The target is a pentatricopeptide repeat-containing protein from Pentapetalae, a large group of flowering plants. Its site is a mostly helical surface where hydrophobic residues such as F142, F157, V160 and L161 lie between R143 and R146 on one side and the small S164, A165 and A168 on the other. A loop carrying P151, P152 and D153 borders it.

Target sequence: MKNAATKPINPCDIRAVANFYAAQLQLCCPHSPTSYPHARRVHAHMTTSGFKPRGHILNRLIDVYCKSSHLVFAHHLFDKIPQPDIVARTTMLTAYPASRKPDMALEIFNTTPLGIRDTVFYNAMITTHCHNDDGHAAIELFRGMRREGFPPDNFTFTSVLSASALVASSSTTG

The starting design is a 69-residue minibinder: MREERRNVYDSENAEKSLEKFLKNQLSRLKAIAEAAKKSGGSKNRDSGPDAIAALIIQLIIFIYILFTD

Structure prediction before any mutation:
């Protein structure tokens, strides 16, 4: 303690409190059955202590809720961010394939400025189209991705191959 | 200069990724064809020659998408 002339903000030090919560959320393994209950307890503790999660702590909490299939909680947190960064936006997009909510994913995609987009963001949306059985939309997004200069990677090719299967099966139903 | 160098590296990485991906898909197709031979193609019609044909068609469509805008 070195702030003898000024009041130290010891139990209310935002950085120390934030570091405590970040450490607790790092114990949440997204695929562990204890991950959601632990994240829920940490989130409740934040609420009762008046701590409002921001930055990487908020993004981590959103990620745990998304990967534990609690999309309603994740989306609620996401909606409170005035200007979500690309990490938050991509995290939400990767959760929508399992939820089959293409309107929500499309809104996030269309409101994201081109200047912050990256390959991972496009991959998440292409995957979303595939899971909603819209192979043509996935292919058109892939073409748009290439026109904008975003390099495809292995995840891109996996999703476009899946879209190819969707197109092939819809042609054979006629 | 830096933009040109980055574009070259990005293109090379995309080509390497595509090459690896196609190798993996050919290996999968080969494994499925071998499995179809072992089962004699009679017990499971959906996994035999028709499944191989569907995968080939899927790959043809995929290649078409890669080379068209």
């Amino acid at each position: 303690m070195k702030n003898a002339a000024t009041k130290p903000i010891n139990p209310c030090d935002i950085r120390a409190v934030a570091n405590f919560y970040a450490a607790q959320l790092q114990l949440c393994c997204p695929h562990s059955p204890t991950s959601y209950p632990h994240a829920r307890r940490v989130h409740a503790h934040m609420t009762t202590s008046g701590f409002k999660p921001r930055g990487h702590i908020l993004n981590r909490l959103i990620d745990v809720y998304c990967k534990s299939s609690h999309l309603v909680f994740a989306h609620h947190l996401f909606d409170k961010i005035p200007q979500p960064d690309i990490v938050a936006r991509t995290t939400m997009l990767t959760a929508y394939p399992a939820s089959r909510k293409p309107d929500m994913a499309l809104e996030i995609f269309n409101t994201t400025p081109l200047g912050i987009r990256d390959t991972v963001f496009y991959n998440a949306m292409i995957t979303t189209h595939c899971h909603n059985d819209d192979g043509h939309a996935a292919i058109e997004l892939f073409r748009g991705m290439r026109r904008e200069g975003f390099p495809p990677d292995n995840f891109t090719f996996t999703s476009v191959l899946s879209a190819s299967a969707l197109v092939a099966s819809s042609s054979t139903t006629g | 200069m830096r933009e040109e160098r980055r574009n070259v590296y990005d293109s090379e990485n995309a080509e390497k990724s595509l090459e690896k991906f196609l190798k993996n898909q050919l290996s999968r197709l080969k494994a499925i064809a071998e499995a179809a031979k072992k089962s004699g193609g009679s017990k499971n019609r959906d996994s035999g020659p028709d499944a191989i044909a569907a995968l080939i068609i899927q790959l043809i469509i995929f290649i078409y998408i890669l080379f068209t805008d």

All structures and outcomes here are computed, and none has been checked by experiment. Each candidate mutates the best design so far, the incumbent. Mutated positions always belong to the binder.

## Candidate 1

A14R, Q58E and F62G come first. A14, in helix 1, grazes the target's P152 and F157. In helix 2, Q58 hydrogen-bonds to the target's L161 backbone and F62 packs against its F157, V160 and L161. After these mutations, the binder is predicted to hold on far more loosely than the incumbent. No reliable pose emerges. Losing a ring and adding charge beside hydrophobic surface could both contribute.

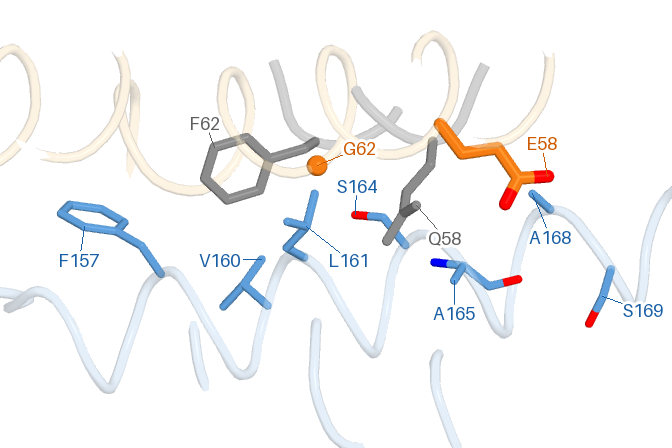
Q58E and F62G overlaid on the earlier pose near F157, V160 and L161, with old side chains gray, new ones orange and target residues blue. In every panel, a dashed line is a polar contact in that particular model; the description keeps to bonds found in a majority of the models.

## Candidate 2

Next are Y9L, S17L and Q58A. Y9, in a loop, has no steady contact, S17 brushes the target's D153, N154 and F157, and Q58 meets its L161, S164 and A165. Our model suggests that the set enhances recognition, making this the incumbent. L17 packs against target D153, A58 keeps S164 and A165, and the binder's L59 reaches L161. Closer packing may outweigh the lost hydrogen bond.

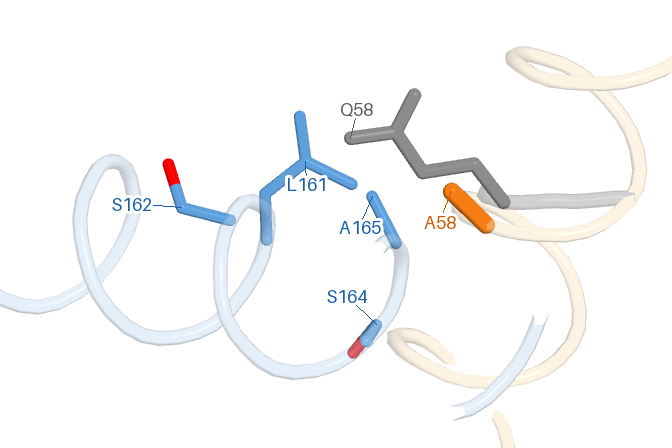
Q58A beside target L161, S164 and A165.

## Candidate 3

Let's talk about R6G, D10Y and L66M. R6 makes no lasting contact, D10 rests on the target's P151, and L66 packs against its F142. Together they help predicted binding, and all are carried forward. Y10 hydrogen-bonds to target R146 and packs against it and P152, while M66 covers F142, F157 and V160. A polar-tipped ring suits arginine and flexible methionine can follow an uneven surface, so either may contribute.

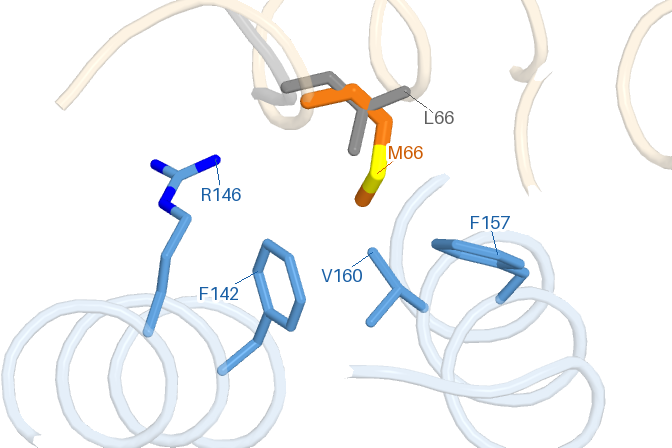
L66M with target F142, R146, F157 and V160.

## Candidate 4

With L17M, F62D and I65L, we change a light contact around the target's D153, the ring on its F157, V160 and L161, and a contact with its I139 and F142. The modelled binder falls far short of the incumbent. It has no dependable pose, plausibly because aspartate is costly to bury among hydrophobic residues.

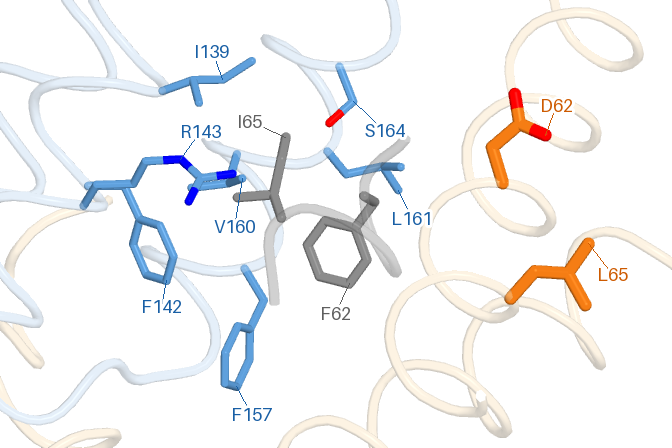
I65L and F62D overlaid on the earlier pose near target I139, F142 and F157.

## Candidate 5

Here we have L18F, L59W and D69E. L18 lies on the target's F157, L59 skims L161, and the backbone of D69 hydrogen-bonds to R143. The predicted grip becomes much looser. F18 keeps F157, W59 packs against L161, and E69 forms salt bridges with R143 and R147, but the binder's Y10 loses R146 and P152. The new contacts apparently fail to compensate.

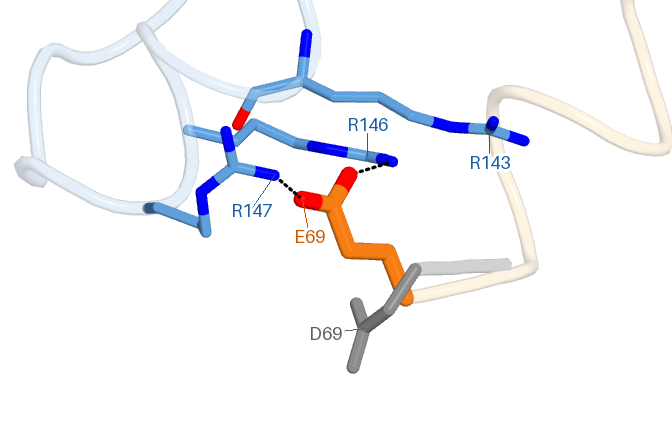
D69E beside target R143, R146 and R147.

## Candidate 6

Y10L, F62Y and Y64Q replace the ring on the target's R146, the ring on its hydrophobic patch, and a faint contact with its R143. The model suggests that they severely hinder recognition. No trustworthy pose results. Leucine cannot reproduce Y10's side-chain hydrogen bond, and Y62 may bury an unpaired hydroxyl.

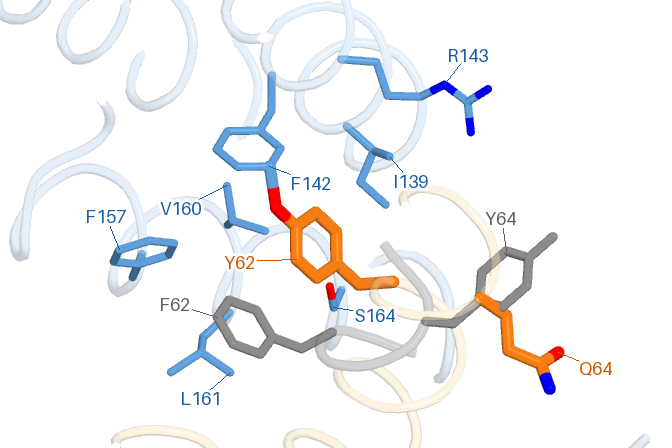
F62Y and Y64Q with target R143, F157, V160 and L161.

## Candidate 7

Consider Y10F, Q25N and L59F. Y10 hydrogen-bonds to the target's R146, Q25 packs against its L161, and L59 grazes that same leucine. The combination hurts predicted binding. F10 packs against target F142, R146 and P152 without the hydrogen bond, and N25 and F59 only skim L161. The missing hydroxyl and shorter amide are both plausible costs.

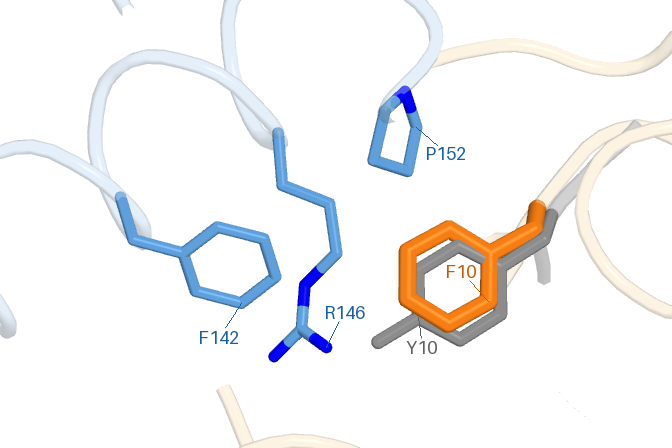
Y10F among target F142, R146 and P152.

## Candidate 8

The mutations are L17M, R28K and I61R. L17 brushes the target's D153 region, R28 has no steady partner, and I61 rests on target S164 and A168. This binder is computed to perform like the incumbent, which stays. M17 packs against D153 and R61 against S164 and V167. Arginine's long stem may substitute for isoleucine while its charge stays exposed.

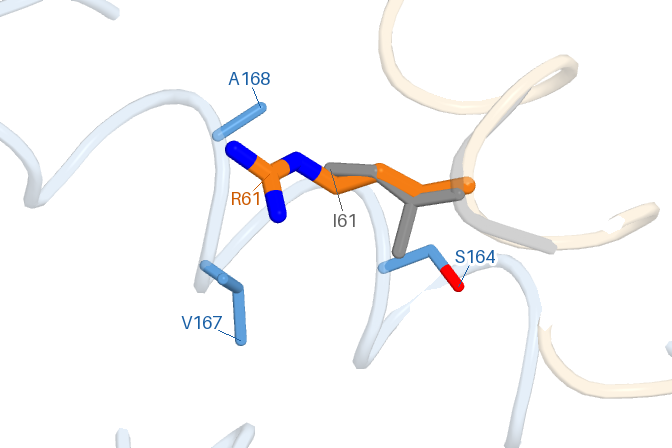
I61R near target S164, V167 and A168.

## Candidate 9

Now come I57T, M66L and T68Q. I57 touches the target's A168, M66 spans F142, F157 and V160, and T68 hydrogen-bonds to R143 and R146. Afterward, the binder is expected to hold on more loosely. T57 keeps A168, but L66 gives up F157 and V160, Q68 bonds only to R143, and the binder's Y10 loses its contacts. This is consistent with methionine's reach being useful.

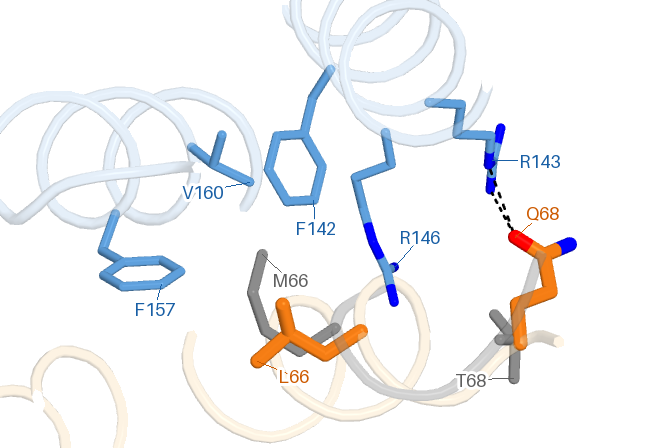
M66L and T68Q with target F142, R143, R146 and F157.

## Candidate 10

Y10R, L17I and F21W alter the partner of the target's R146, a light contact near D153, and the helix 1 ring on F157, T158 and L161. Our model suggests that they hinder recognition. W21 adds a hydrogen bond to target T158 and I17 packs against D153 and F157, but R10 leaves R146 for the G149 backbone. Repulsion between the arginines may be involved.

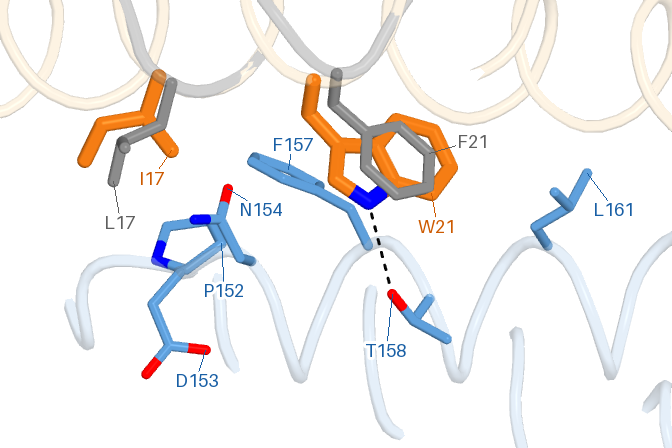
F21W and L17I along target D153, F157, T158 and L161.

## Candidate 11

Take Y10F, L17V and F21Q, at those same positions facing the target's R146, D153 and F157. They badly hurt predicted binding. The model finds no convincing pose. Y10F kept a pose in candidate 7, which casts suspicion on the other mutations, particularly polar glutamine replacing a ring on hydrophobic surface.

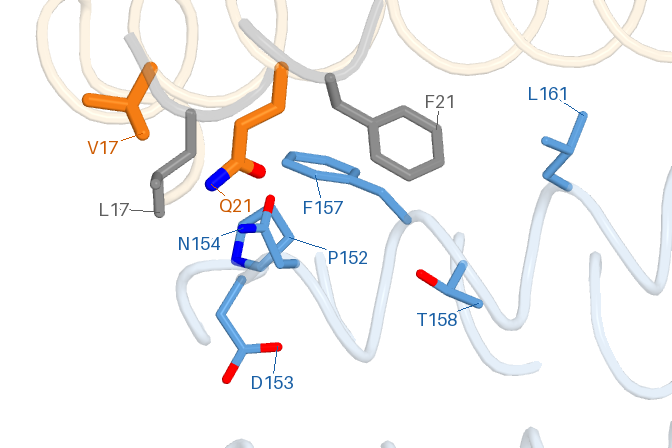
F21Q and L17V overlaid on the earlier pose near target D153, F157 and L161.

## Candidate 12

A54L, I57L and F67S all fall in helix 2. A54 has no steady contact, I57 meets the target's A168, and F67 grazes R146. The modelled binder greatly underperforms the incumbent. L54 reaches target A168 and S169, but L57 loosens, S67 has no stable partner, and the binder's Y10 shifts from R146 to P151. Added bulk may nudge the whole pose.

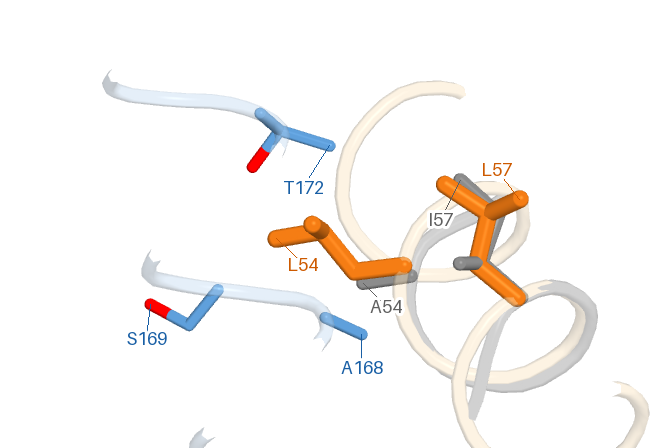
A54L and I57L near target A168, S169 and T172.

## Candidate 13

Next are L18F, F62I and T68W. L18 and F62 share the target's F157, while T68 hydrogen-bonds to R143 and R146. With these mutations, the predicted hold is looser. F18 and I62 keep their positions' partners, but W68 makes no steady contact and the binder's Y10 leaves R146. Lost hydrogen bonds to the arginines are a likely cost.

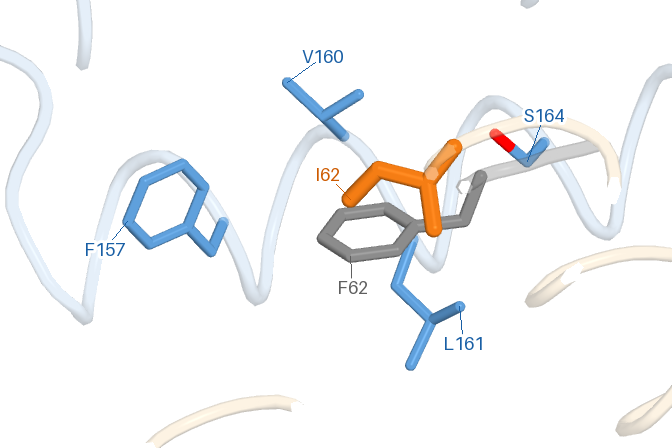
F62I against target F157, V160 and L161.

## Candidate 14

A14Q, L17M and D69P change a contact with the target's P152, a light touch near D153, and a backbone hydrogen bond to R143. The model suggests that recognition is essentially unaffected, and the incumbent stays. Q14 meets target P151, M17 packs against D153, N154 and F157, and P69 only brushes the arginines. These peripheral positions seem forgiving, though gains and losses could cancel.

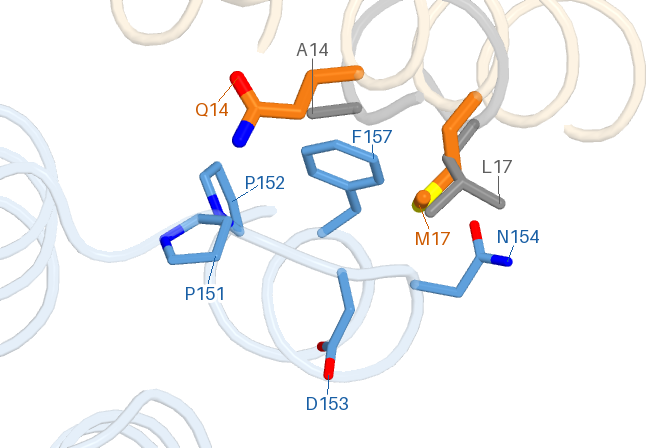
L17M and A14Q near target P151, D153 and F157.

## Candidate 15

Let's turn to Y10F, A58V and F62Y. Y10 bonds to the target's R146, A58 sits against A165, and F62 covers F157, V160 and L161. The set sharply hurts predicted binding. As in the other candidate carrying Y62, no reliable pose appears. Its hydroxyl may fit poorly, and branched valine could crowd the target helix.

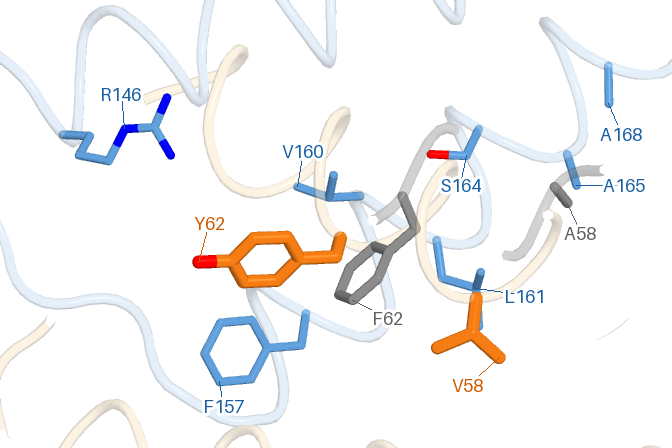
F62Y and A58V overlaid on the earlier pose near target F157, L161 and A165.

## Candidate 16

We assess A54F, L59M and F62I. A54 lacks a steady partner, L59 skims the target's L161, and F62 packs against it. The computed result falls far below the incumbent. F54 reaches target S169 and M59 stays peripheral, while I62 loses L161 and the binder's Y10 loses its hydrogen bond. Isoleucine probably covers the patch less fully than a ring.

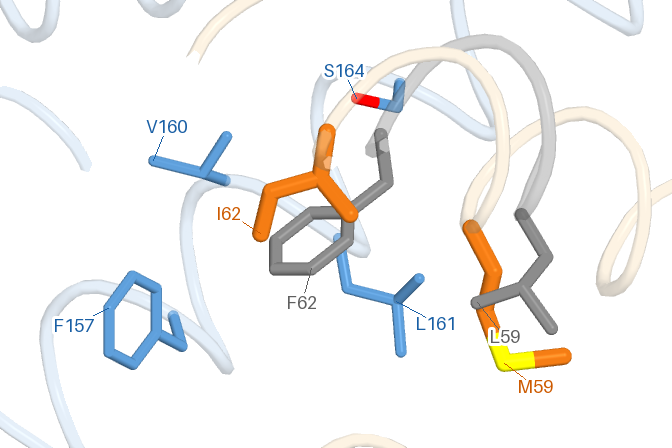
F62I and L59M beside target F157, V160 and L161.

## Candidate 17

I61V, I65S and F67Q affect contacts with the target's S164 and A168, its I139 and F142, and, faintly, its R146. After them, the binder is predicted to hold on far more loosely. V61 meets target S164 and V167, Q67 only grazes the arginines, S65 loses F142, and the binder's Y10 leaves R146. Serine is probably too small and polar for this spot.

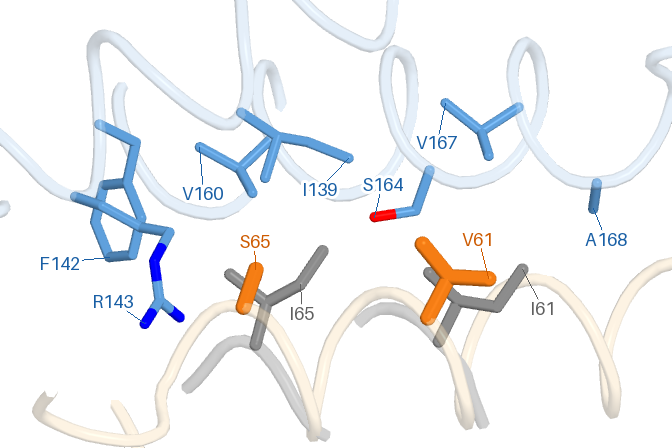
I65S and I61V with target I139, F142, S164 and V167.

## Candidate 18

The mutations are F21L, A54F and I61N. F21 spans the target's F157, T158 and L161, A54 has no steady contact, and I61 rests on S164 and A168. Our model suggests that they hinder recognition. F54 packs against target A165, A168 and S169, but L21 loses T158 and N61 makes only glancing contact. Thinner packing at 21 and 61 may be responsible.

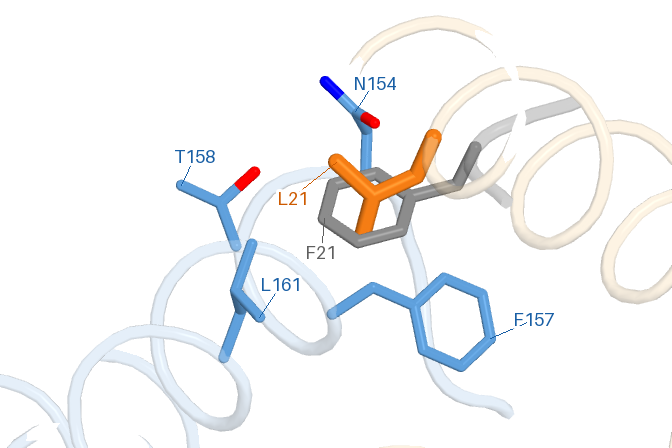
F21L near target F157, T158 and L161.

## What this target wants

The best design is candidate 3, which carries R6G, Y9L, D10Y, S17L, Q58A and L66M. It is predicted to bind far better than the start, with a confidently modelled interface.

Final sequence: MREERGNVLYSENAEKLLEKFLKNQLSRLKAIAEAAKKSGGSKNRDSGPDAIAALIIALIIFIYIMFTD

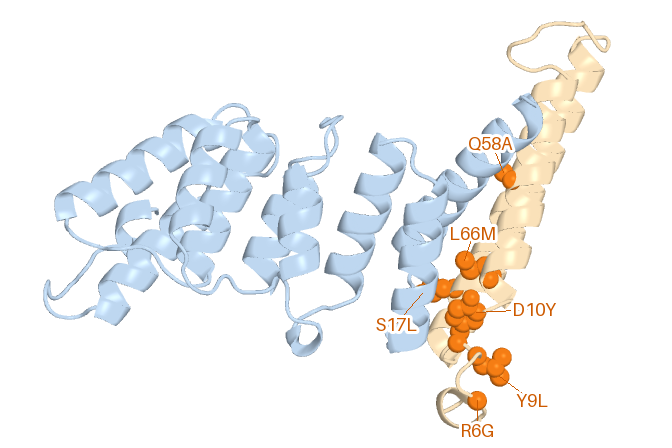
The final complex, with the target pale blue, the binder pale orange and side chains that differ from the start as orange spheres.

Because mutations came in groups, each position's role is an inference. The predictions favor a hydrophobic core: binder F21 and F62 over the target's F157 and L161, supported by L18 and Q25, with I65 on target I139 and F142 and M66 reaching from F142 to V160. They also favor small alanine at 58 and hydrogen bonds to the target's arginines from binder Y10 and T68. Positions 14, 17, 28 and 69 look more flexible, and 61 accepts a long charged side chain.

The predictions argue against replacing F62, putting polar residues at 21 or 65, or adding bulk at 54 or 59. New contacts at the rim are a poor trade when Y10 loses its hydrogen bond to the target's R146.